# Side-chain requirements for a helical minibinder against a stress-response A/B barrel protein

The surface covered by the binder consisted of one exposed helix, the loops at either end of it, and nearby parts of a strand and another helix. It belonged to a stress-response A/B barrel domain-containing protein from Atheliaceae, against which an 80-residue minibinder laid a pair of helices. All structures and effects on binding described here were computed, and none was measured.

Target sequence: MAIVHALIVKGKAEAIANPDLFASKVIAGFATVDIVKSVRAGYSINGAEQHKGYNFTLLLEFEDEAALKTYLEAPELKAKKAEFLDPLVEDIIIIDFKY

Starting binder sequence: MSEEERELRRTLRMLRRNMRALEPALRVAVRVLEQAEAAGENDEENRAQILEIIDIIKGFLEASRAQYRRVMRELRKVLQ

Predicted structure:
Amino acid sequence: MAIVHALIVKGKAEAIANPDLFASKVIAGFATVDIVKSVRAGYSINGAEQHKGYNFTLLLEFEDEAALKTYLEAPELKAKKAEFLDPLVEDIIIIDFKY
Amino acid sequence: MSEEERELRRTLRMLRRNMRALEPALRVAVRVLEQAEAAGENDEENRAQILEIIDIIKGFLEASRAQYRRVMRELRKVLQ
């Protein structure tokens, strides 16, 4: 059973101006986090009527809830968010789910 | 297999996963640079921004490759 930590982001203008470039940066920033099983990120391909301005999504997959908790409590991962994600972020919705 | 061998093989799998994510990310960043230059609309600030991101991804990728080579050397010692 896998856990997904989904960050649904309302991106700043800089992130929108070069979407593929910033998606690559975000993926690279999280790719080396050992406890994360997979990293996917990308910009919306649909319009604001549906996404309400939340136009970028980062999906981090974890083995189980314990792995997610370890990630959420890791101080070095807060620094990664600050470097690779927070500069892009106007607002964020976090949804954790199983599949 | 030994516990040391298991740990080394686990590390190699992790490093391969890292490189599988980083290599396409680098190709995308390089493509963005090439497209901007071909369009003739790549001012100094935009070029510098793209190059900075390329350098970050290259750095992570080269670090992963270097560690992969180190772990492979250790594995070969264990297997002798």
């Amino acid at each position: 059973m896998a856990i997904v930590h989904a960050l649904i982001v309302k991106g700043k203008a800089e992130a929108i101006a070069n979407p593929d470039l910033f998606a690559s940066k975000v993926i690279a920033g999280f790719a080396t986090v050992d406890i994360v099983k997979s990293v996917r990120a990308g910009y919306s391909i649909n319009g604001a009527e549906q996404h309400k301005g939340y136009n970028f999504t980062l999906l981090l997959e974890f083995e189980d809830e314990a792995a997610l908790k370890t990630y959420l409590e890791a101080p070095e991962l807060k620094a990664k968010k600050a470097e690779f994600l927070d500069p892009l972020v106007e607002d964020i919705i976090i949804i954790d789910f199983k599949y | 297999m030994s516990e040391e061998e298991r740990e080394l093989r686990r590390t190699l799998r992790m490093l391969r996963r890292n490189m599988r994510a980083l290599e396409p990310a680098l190709r995308v960043a390089v493509r963005v640079l090439e497209q901007a230059e071909a369009a003739g609309e790549n001012d100094e600030e935009n070029r510098a921004q793209i190059l900075e991101i390329i350098d970050i991804i290259k750095g992570f990728l080269e670090a992963s490759r270097a560690q992969y080579r180190r772990v492979m050397r250790e594995l070969r010692k264990v297997l002798q």

In the starting model, the binder's first helix ran from target Asp34 and Lys37 to target Asp20. Its second helix placed several isoleucines and a phenylalanine against target Leu21, Ser24, Lys25, Ala28 and Phe84. Each candidate was compared with its parent, meaning the best design at that point.

## The first helix and the target loop

The first candidate carried Asn18Tyr, at a binder position that only grazed target Ala31 and Thr32. The prediction classified it as strongly affinity-reducing, and it was set aside. No reliable bound arrangement emerged, possibly because an aromatic ring was too bulky for the end of the target helix.

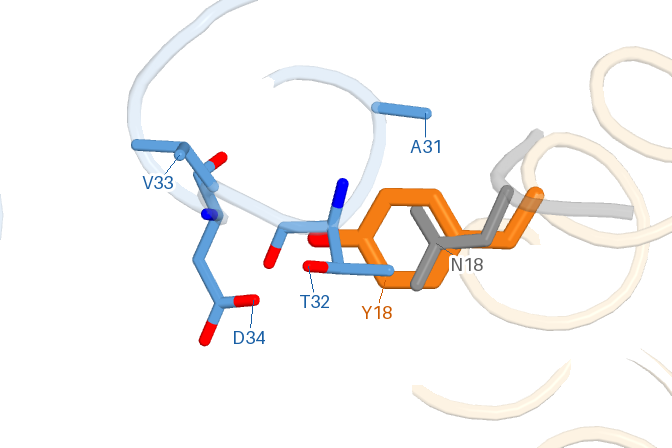
Asn18Tyr laid onto the parent's pose, with the old side chain in gray, the new one in orange, and target Ala31, Thr32, Val33 and Asp34 in blue. These views use one predicted model apiece and draw its polar contacts as dashes; the discussion ignores those that don't recur across predictions.

Ala29Leu + Ile53Val enlarged an alanine lying near target Leu21 and Ser24 and shortened an isoleucine resting on target Leu21 and Lys25. With both introduced, the computed verdict was severe impairment. The binder could not be placed with confidence. Crowding by the leucine was one possible cause, but the two changes were not separated.

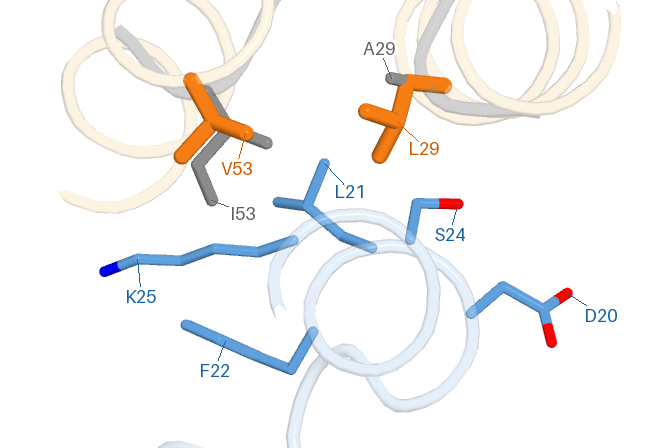
Ala29Leu + Ile53Val laid onto the parent's pose, near target Leu21, Ser24 and Lys25.

Arg17Lys + Leu22Tyr replaced an arginine that hydrogen-bonded to the target backbone at Asp34 and Val36 and leaned on Lys37, together with a leucine covering target Ala28 and Ala31. The modelled effect was highly unfavorable, and the complex was left poorly defined. Lysine may have missed the backbone bonds, or tyrosine may have fitted badly over the two alanines.

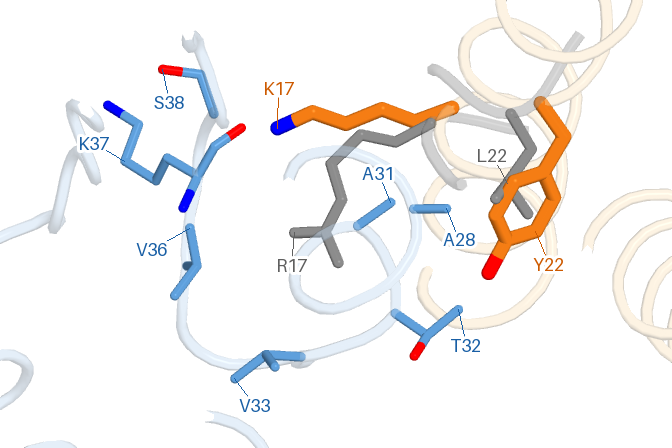
Arg17Lys + Leu22Tyr laid onto the parent's pose, near target Ala28, Ala31, Val36 and Lys37.

Asn18Gln added one methylene to the binder asparagine that skimmed target Ala31 and Thr32. What it produced was much tighter predicted binding, and this candidate became the parent. The glutamine lay against target Thr32 and hydrogen-bonded both to that residue's backbone and to target Asp34, suggesting that the amide had needed more reach. Elsewhere, binder Val28 gained contact with target Ser24, and binder Val32 with target Asn18. Hydrogen bonds were lost between binder Arg17 and the target Asp34 backbone, and between the binder Ala25 backbone and target Ser24.

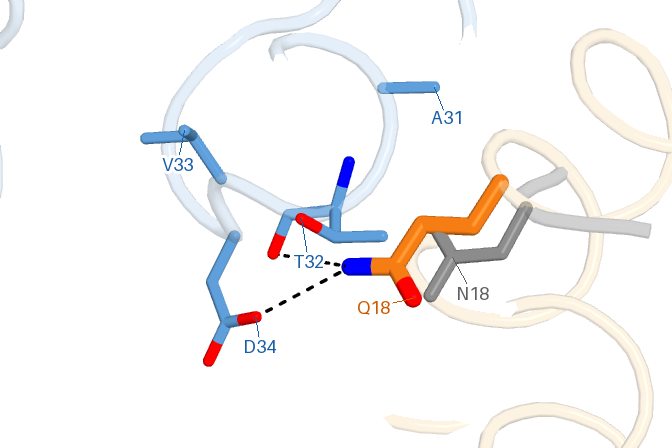
Asn18Gln beside target Ala31, Thr32, Val33 and Asp34.

Arg17Tyr + Gln18Val exchanged that glutamine and the adjacent arginine, which rested on target Lys37. The calculation placed the pair far below the parent and gave no dependable pose. Valine is short and has no polar side-chain group, so loss of the glutamine's hydrogen bonds was a likely contributor.

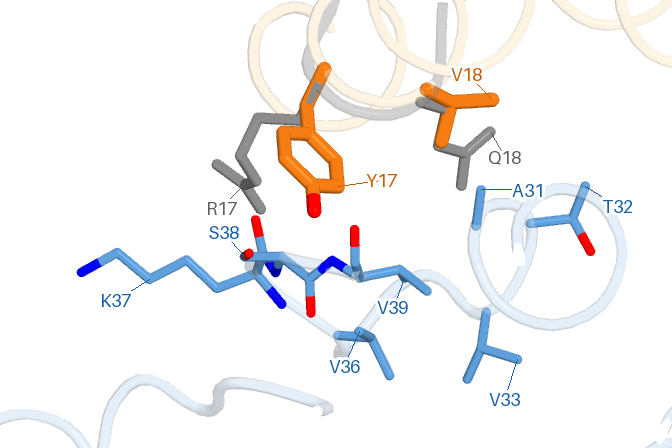
Arg17Tyr + Gln18Val laid onto the parent's pose, near target Ala31, Thr32 and Lys37.

Gln18Gly + Ala25Thr removed the side chain bonded to target Thr32 and Asp34 and enlarged an alanine sitting against target Ser24. After these changes, the binder showed a large loss in predicted affinity. Its position on the target became uncertain, which could have reflected the missing amide, a helix loosened by glycine, or crowding by threonine.

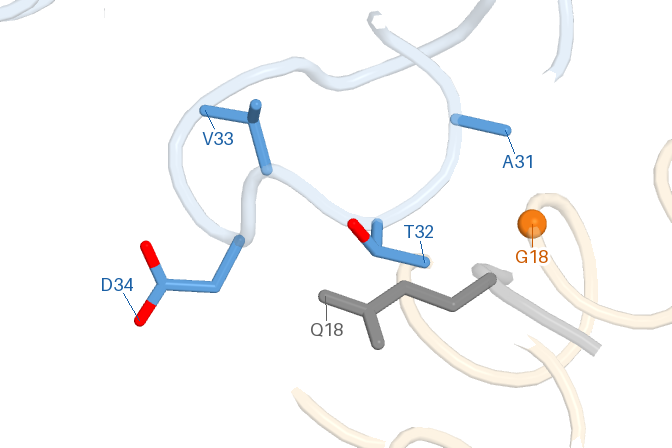
Gln18Gly with target Ala31, Thr32, Val33 and Asp34.

Arg17Lys + Ala21Gly altered the arginine on target Lys37 and an alanine just within reach of target Ile27 and Ala31. This candidate was classed as sharply reducing the expected affinity. The binder shifted, neither new residue kept a consistent contact, and binder Val32 left target Asn18. Glycine's poor helix-forming tendency may have played a part.

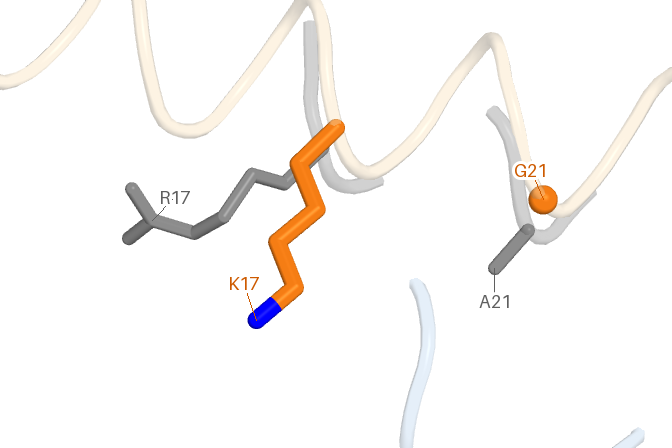
Arg17Lys + Ala21Gly, with the parent laid onto the candidate's pose and no target residue near enough to draw.

Ala25Asn changed only the binder alanine facing target Ser24. Once it was introduced, the verdict for predicted binding was a major impairment. Yet the asparagine hydrogen-bonded to target Ser24 through both backbone and side chain, and touched target Ile27 as well. These contacts did not explain the result, although stripping water from an amide in a confined site can cost more than its new bonds repay.

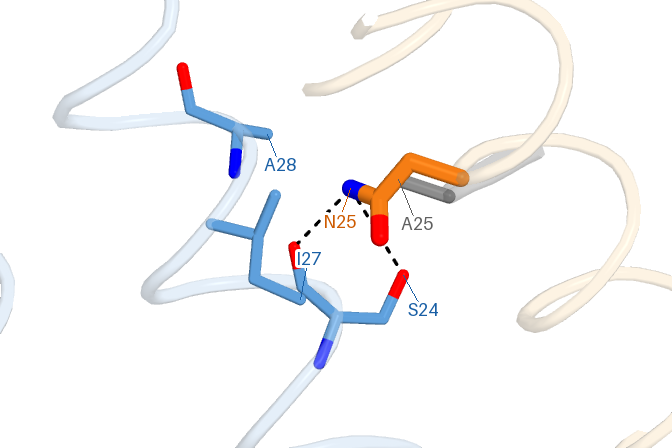
Ala25Asn among target Ser24, Ile27 and Ala28.

## Positions along both binder helices

Gln67Arg, made on the Asn18Gln parent, altered a second-helix residue that had no lasting contact with the target. Its computed effect was favorable, and the change was carried forward. The arginine formed a salt bridge with target Asp34, while binder Arg17 drew away from target Lys37. A long, positively charged side chain apparently let the second helix reach the carboxylate already engaged by the first.

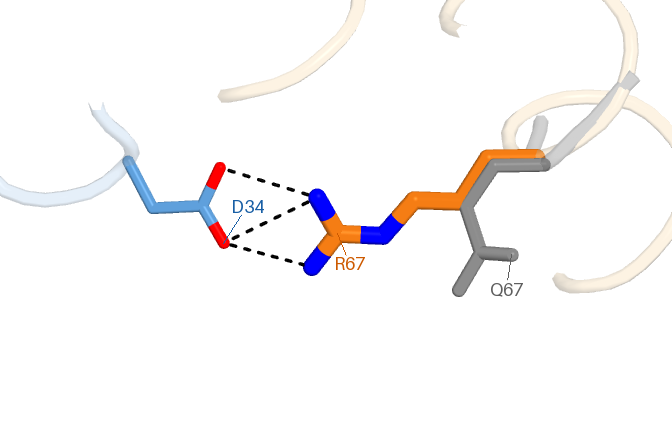
Gln67Arg and target Asp34.

Ala21Ile + Arg67Met replaced the salt-bridging arginine and the alanine that brushed target Ile27 and Ala31. The pair produced much weaker modelled binding. Isoleucine reached target Ala31 and Val39, but methionine found no stable partner. Other contacts rearranged, with gains at target Lys37 and Phe22 and losses at target Ser24 and Phe84. Either the missing charge or displacement by the isoleucine could have been responsible.

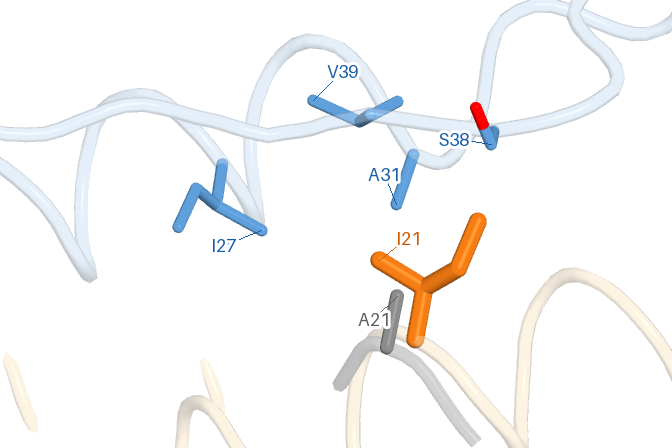
Ala21Ile near target Ile27, Ala31, Ser38 and Val39.

Gln18Gly + Val28Lys removed the glutamine contacting target Thr32 and Asp34 and substituted the valine lying on target Asp20 and Ser24. The prediction ranked it far beneath the parent, without a trustworthy complex. Any attraction between the lysine and target Asp20 was evidently insufficient, and the outcome resembled that of the earlier glycine at binder position 18.

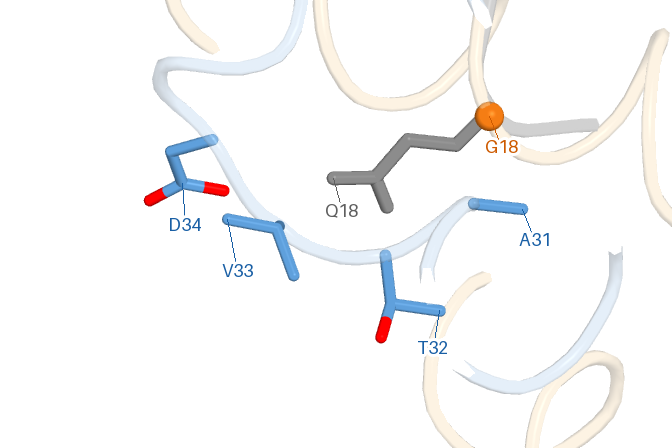
Gln18Gly next to target Ala31, Thr32, Val33 and Asp34.

Arg67Met, now on its own, replaced the arginine paired with target Asp34. Afterwards the binder showed a steep drop in computed affinity. Methionine made no persistent contact, and binder Val28 lost touch with target Ser24. Since methionine is also long and flexible, charge seemed to be what mattered. This change alone was enough for a large loss, leaving the effect of Ala21Ile unresolved.

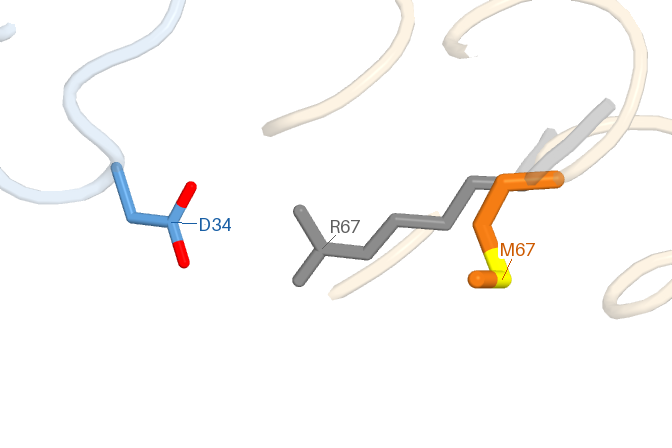
Arg67Met and target Asp34.

## The target's helical face and its margins

Arg10Tyr + Phe60His changed an arginine with no regular target contact and a phenylalanine nestled against target Ala28, Thr32 and Phe84. The predicted classification was strongly affinity-reducing. Tyrosine stayed unengaged, while histidine kept the first two contacts but lost target Phe84. Binder Val28 also left target Ser24. The smaller, more polar ring probably suited this largely nonpolar patch less well, although it was not tested alone.

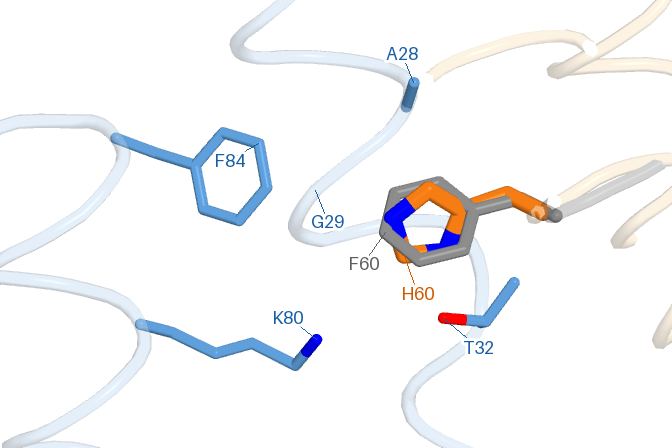
Phe60His among target Ala28, Gly29, Thr32, Lys80 and Phe84.

Arg17Tyr replaced an arginine that by now only skirted target Lys37. With it introduced, the modelled verdict was essentially no change, and the parent was retained. Tyrosine settled on target Lys37 and binder Arg13 gained a salt bridge to target Glu63, while binder Val28 lost target Ser24. This tolerance pointed to Gln18Val as the likelier cause of the Arg17Tyr + Gln18Val result, though the parents differed.

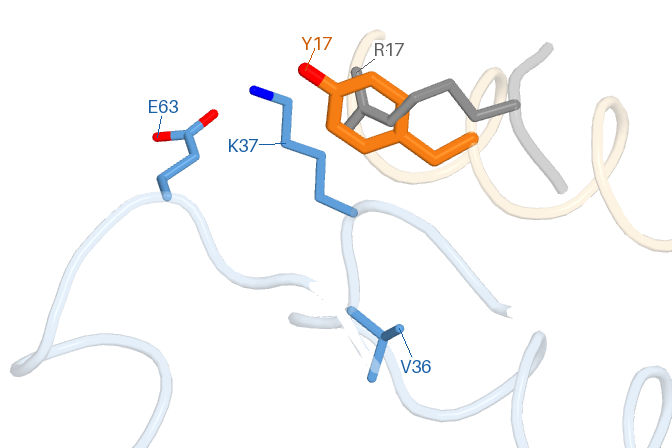
Arg17Tyr with target Val36, Lys37 and Glu63.

Ala21Thr + Ile53Val enlarged the alanine bordering target Ile27 and Ala31 and trimmed the isoleucine on target Leu21 and Lys25. The calculation placed this candidate above the parent, and both changes were kept. Threonine rested on target Ala31, and valine preserved both of the isoleucine's contacts. Better filling near target Ala31 was a plausible reason, but neither change could be credited alone. The valine's acceptance here cast suspicion on Ala29Leu in their earlier pairing.

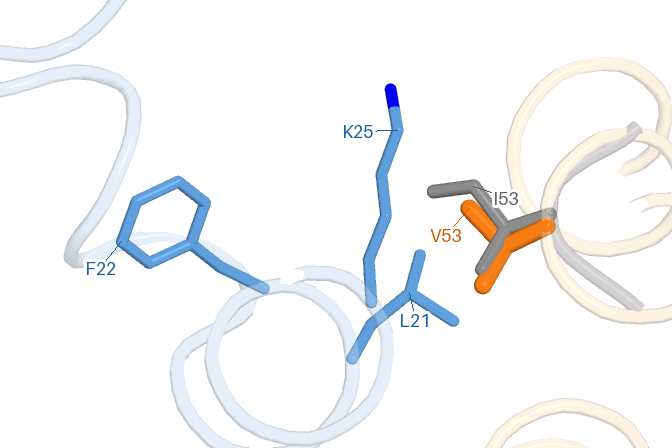
Ile53Val beside target Leu21, Phe22 and Lys25.

Asn46Thr altered a second-helix residue in marginal contact with target Asn18. After the change, predicted affinity was about level with the parent's, and it was not adopted. Threonine held no steady contact, consistent with a peripheral position that contributed little.

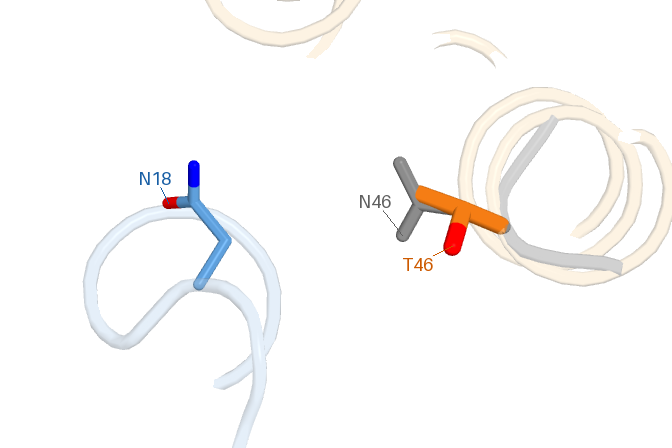
Asn46Thr and target Asn18.

Gln18His + Ile56Glu replaced the glutamine engaging target Ala31, Thr32 and Asp34 and an isoleucine touching target Phe84. The prediction classed it as affinity-reducing, so the parent stood. Histidine stayed against target Ala31 and Thr32 and bonded to the Ala31 backbone, but lacked the glutamine's two hydrogen bonds. Glutamate kept target Phe84 and formed a salt bridge with target Lys25, yet lay close to the like charge of target Glu83. The lost bonds, the repulsion, or both may have outweighed these gains and the contacts regained by binder Arg17 and Ala25.

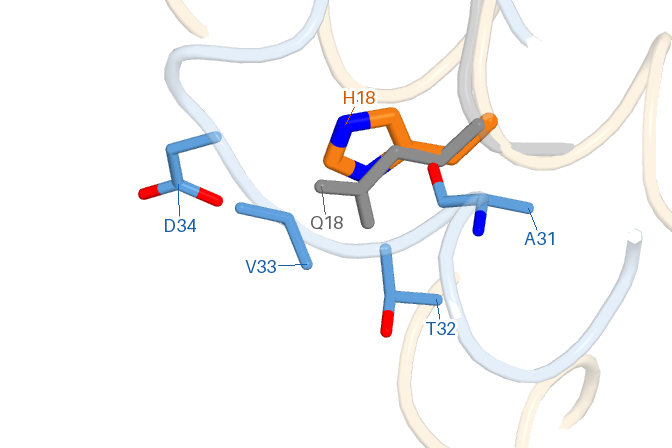
Gln18His near target Ala31, Thr32, Val33 and Asp34.

## The interface as a whole

The best design carried Asn18Gln + Ala21Thr + Ile53Val + Gln67Arg. It ranked far above the starting binder in predicted binding, and its interface was modelled with confidence.

Final binder sequence: MSEEERELRRTLRMLRRQMRTLEPALRVAVRVLEQAEAAGENDEENRAQILEVIDIIKGFLEASRARYRRVMRELRKVLQ

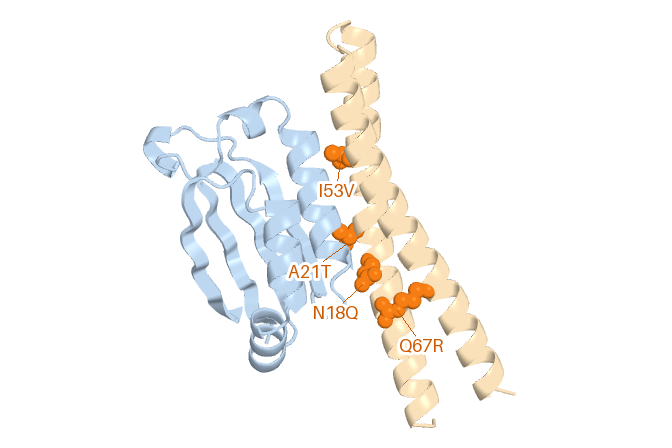
The final complex, with the target in pale blue, the binder in pale orange, and side chains that differ from the start as orange spheres.

At the target's Thr32 and Asp34, the predictions favored polar side chains with enough reach: glutamine at binder position 18 for hydrogen bonds, and arginine at 67 for a salt bridge. Both preferences were supported by single changes. Across the target helices they favored a mostly nonpolar surface, with binder Leu22, Ile57 and Phe60 over target Ala28, binder Val32, Ile50 and Val53 around target Leu21, and binder Ile56 and Phe60 against target Phe84. Alanine was preferred to asparagine at binder position 25, and threonine at 21 was favored together with valine at 53. Binder positions 17 and 46 each tolerated a replacement.

The predictions argued most directly against tyrosine at binder position 18, asparagine at 25 and loss of the positive charge at 67. With the weaker evidence of paired changes, they also discouraged glycine in the first helix, added bulk at 22 or 29, and polar residues facing target Phe84.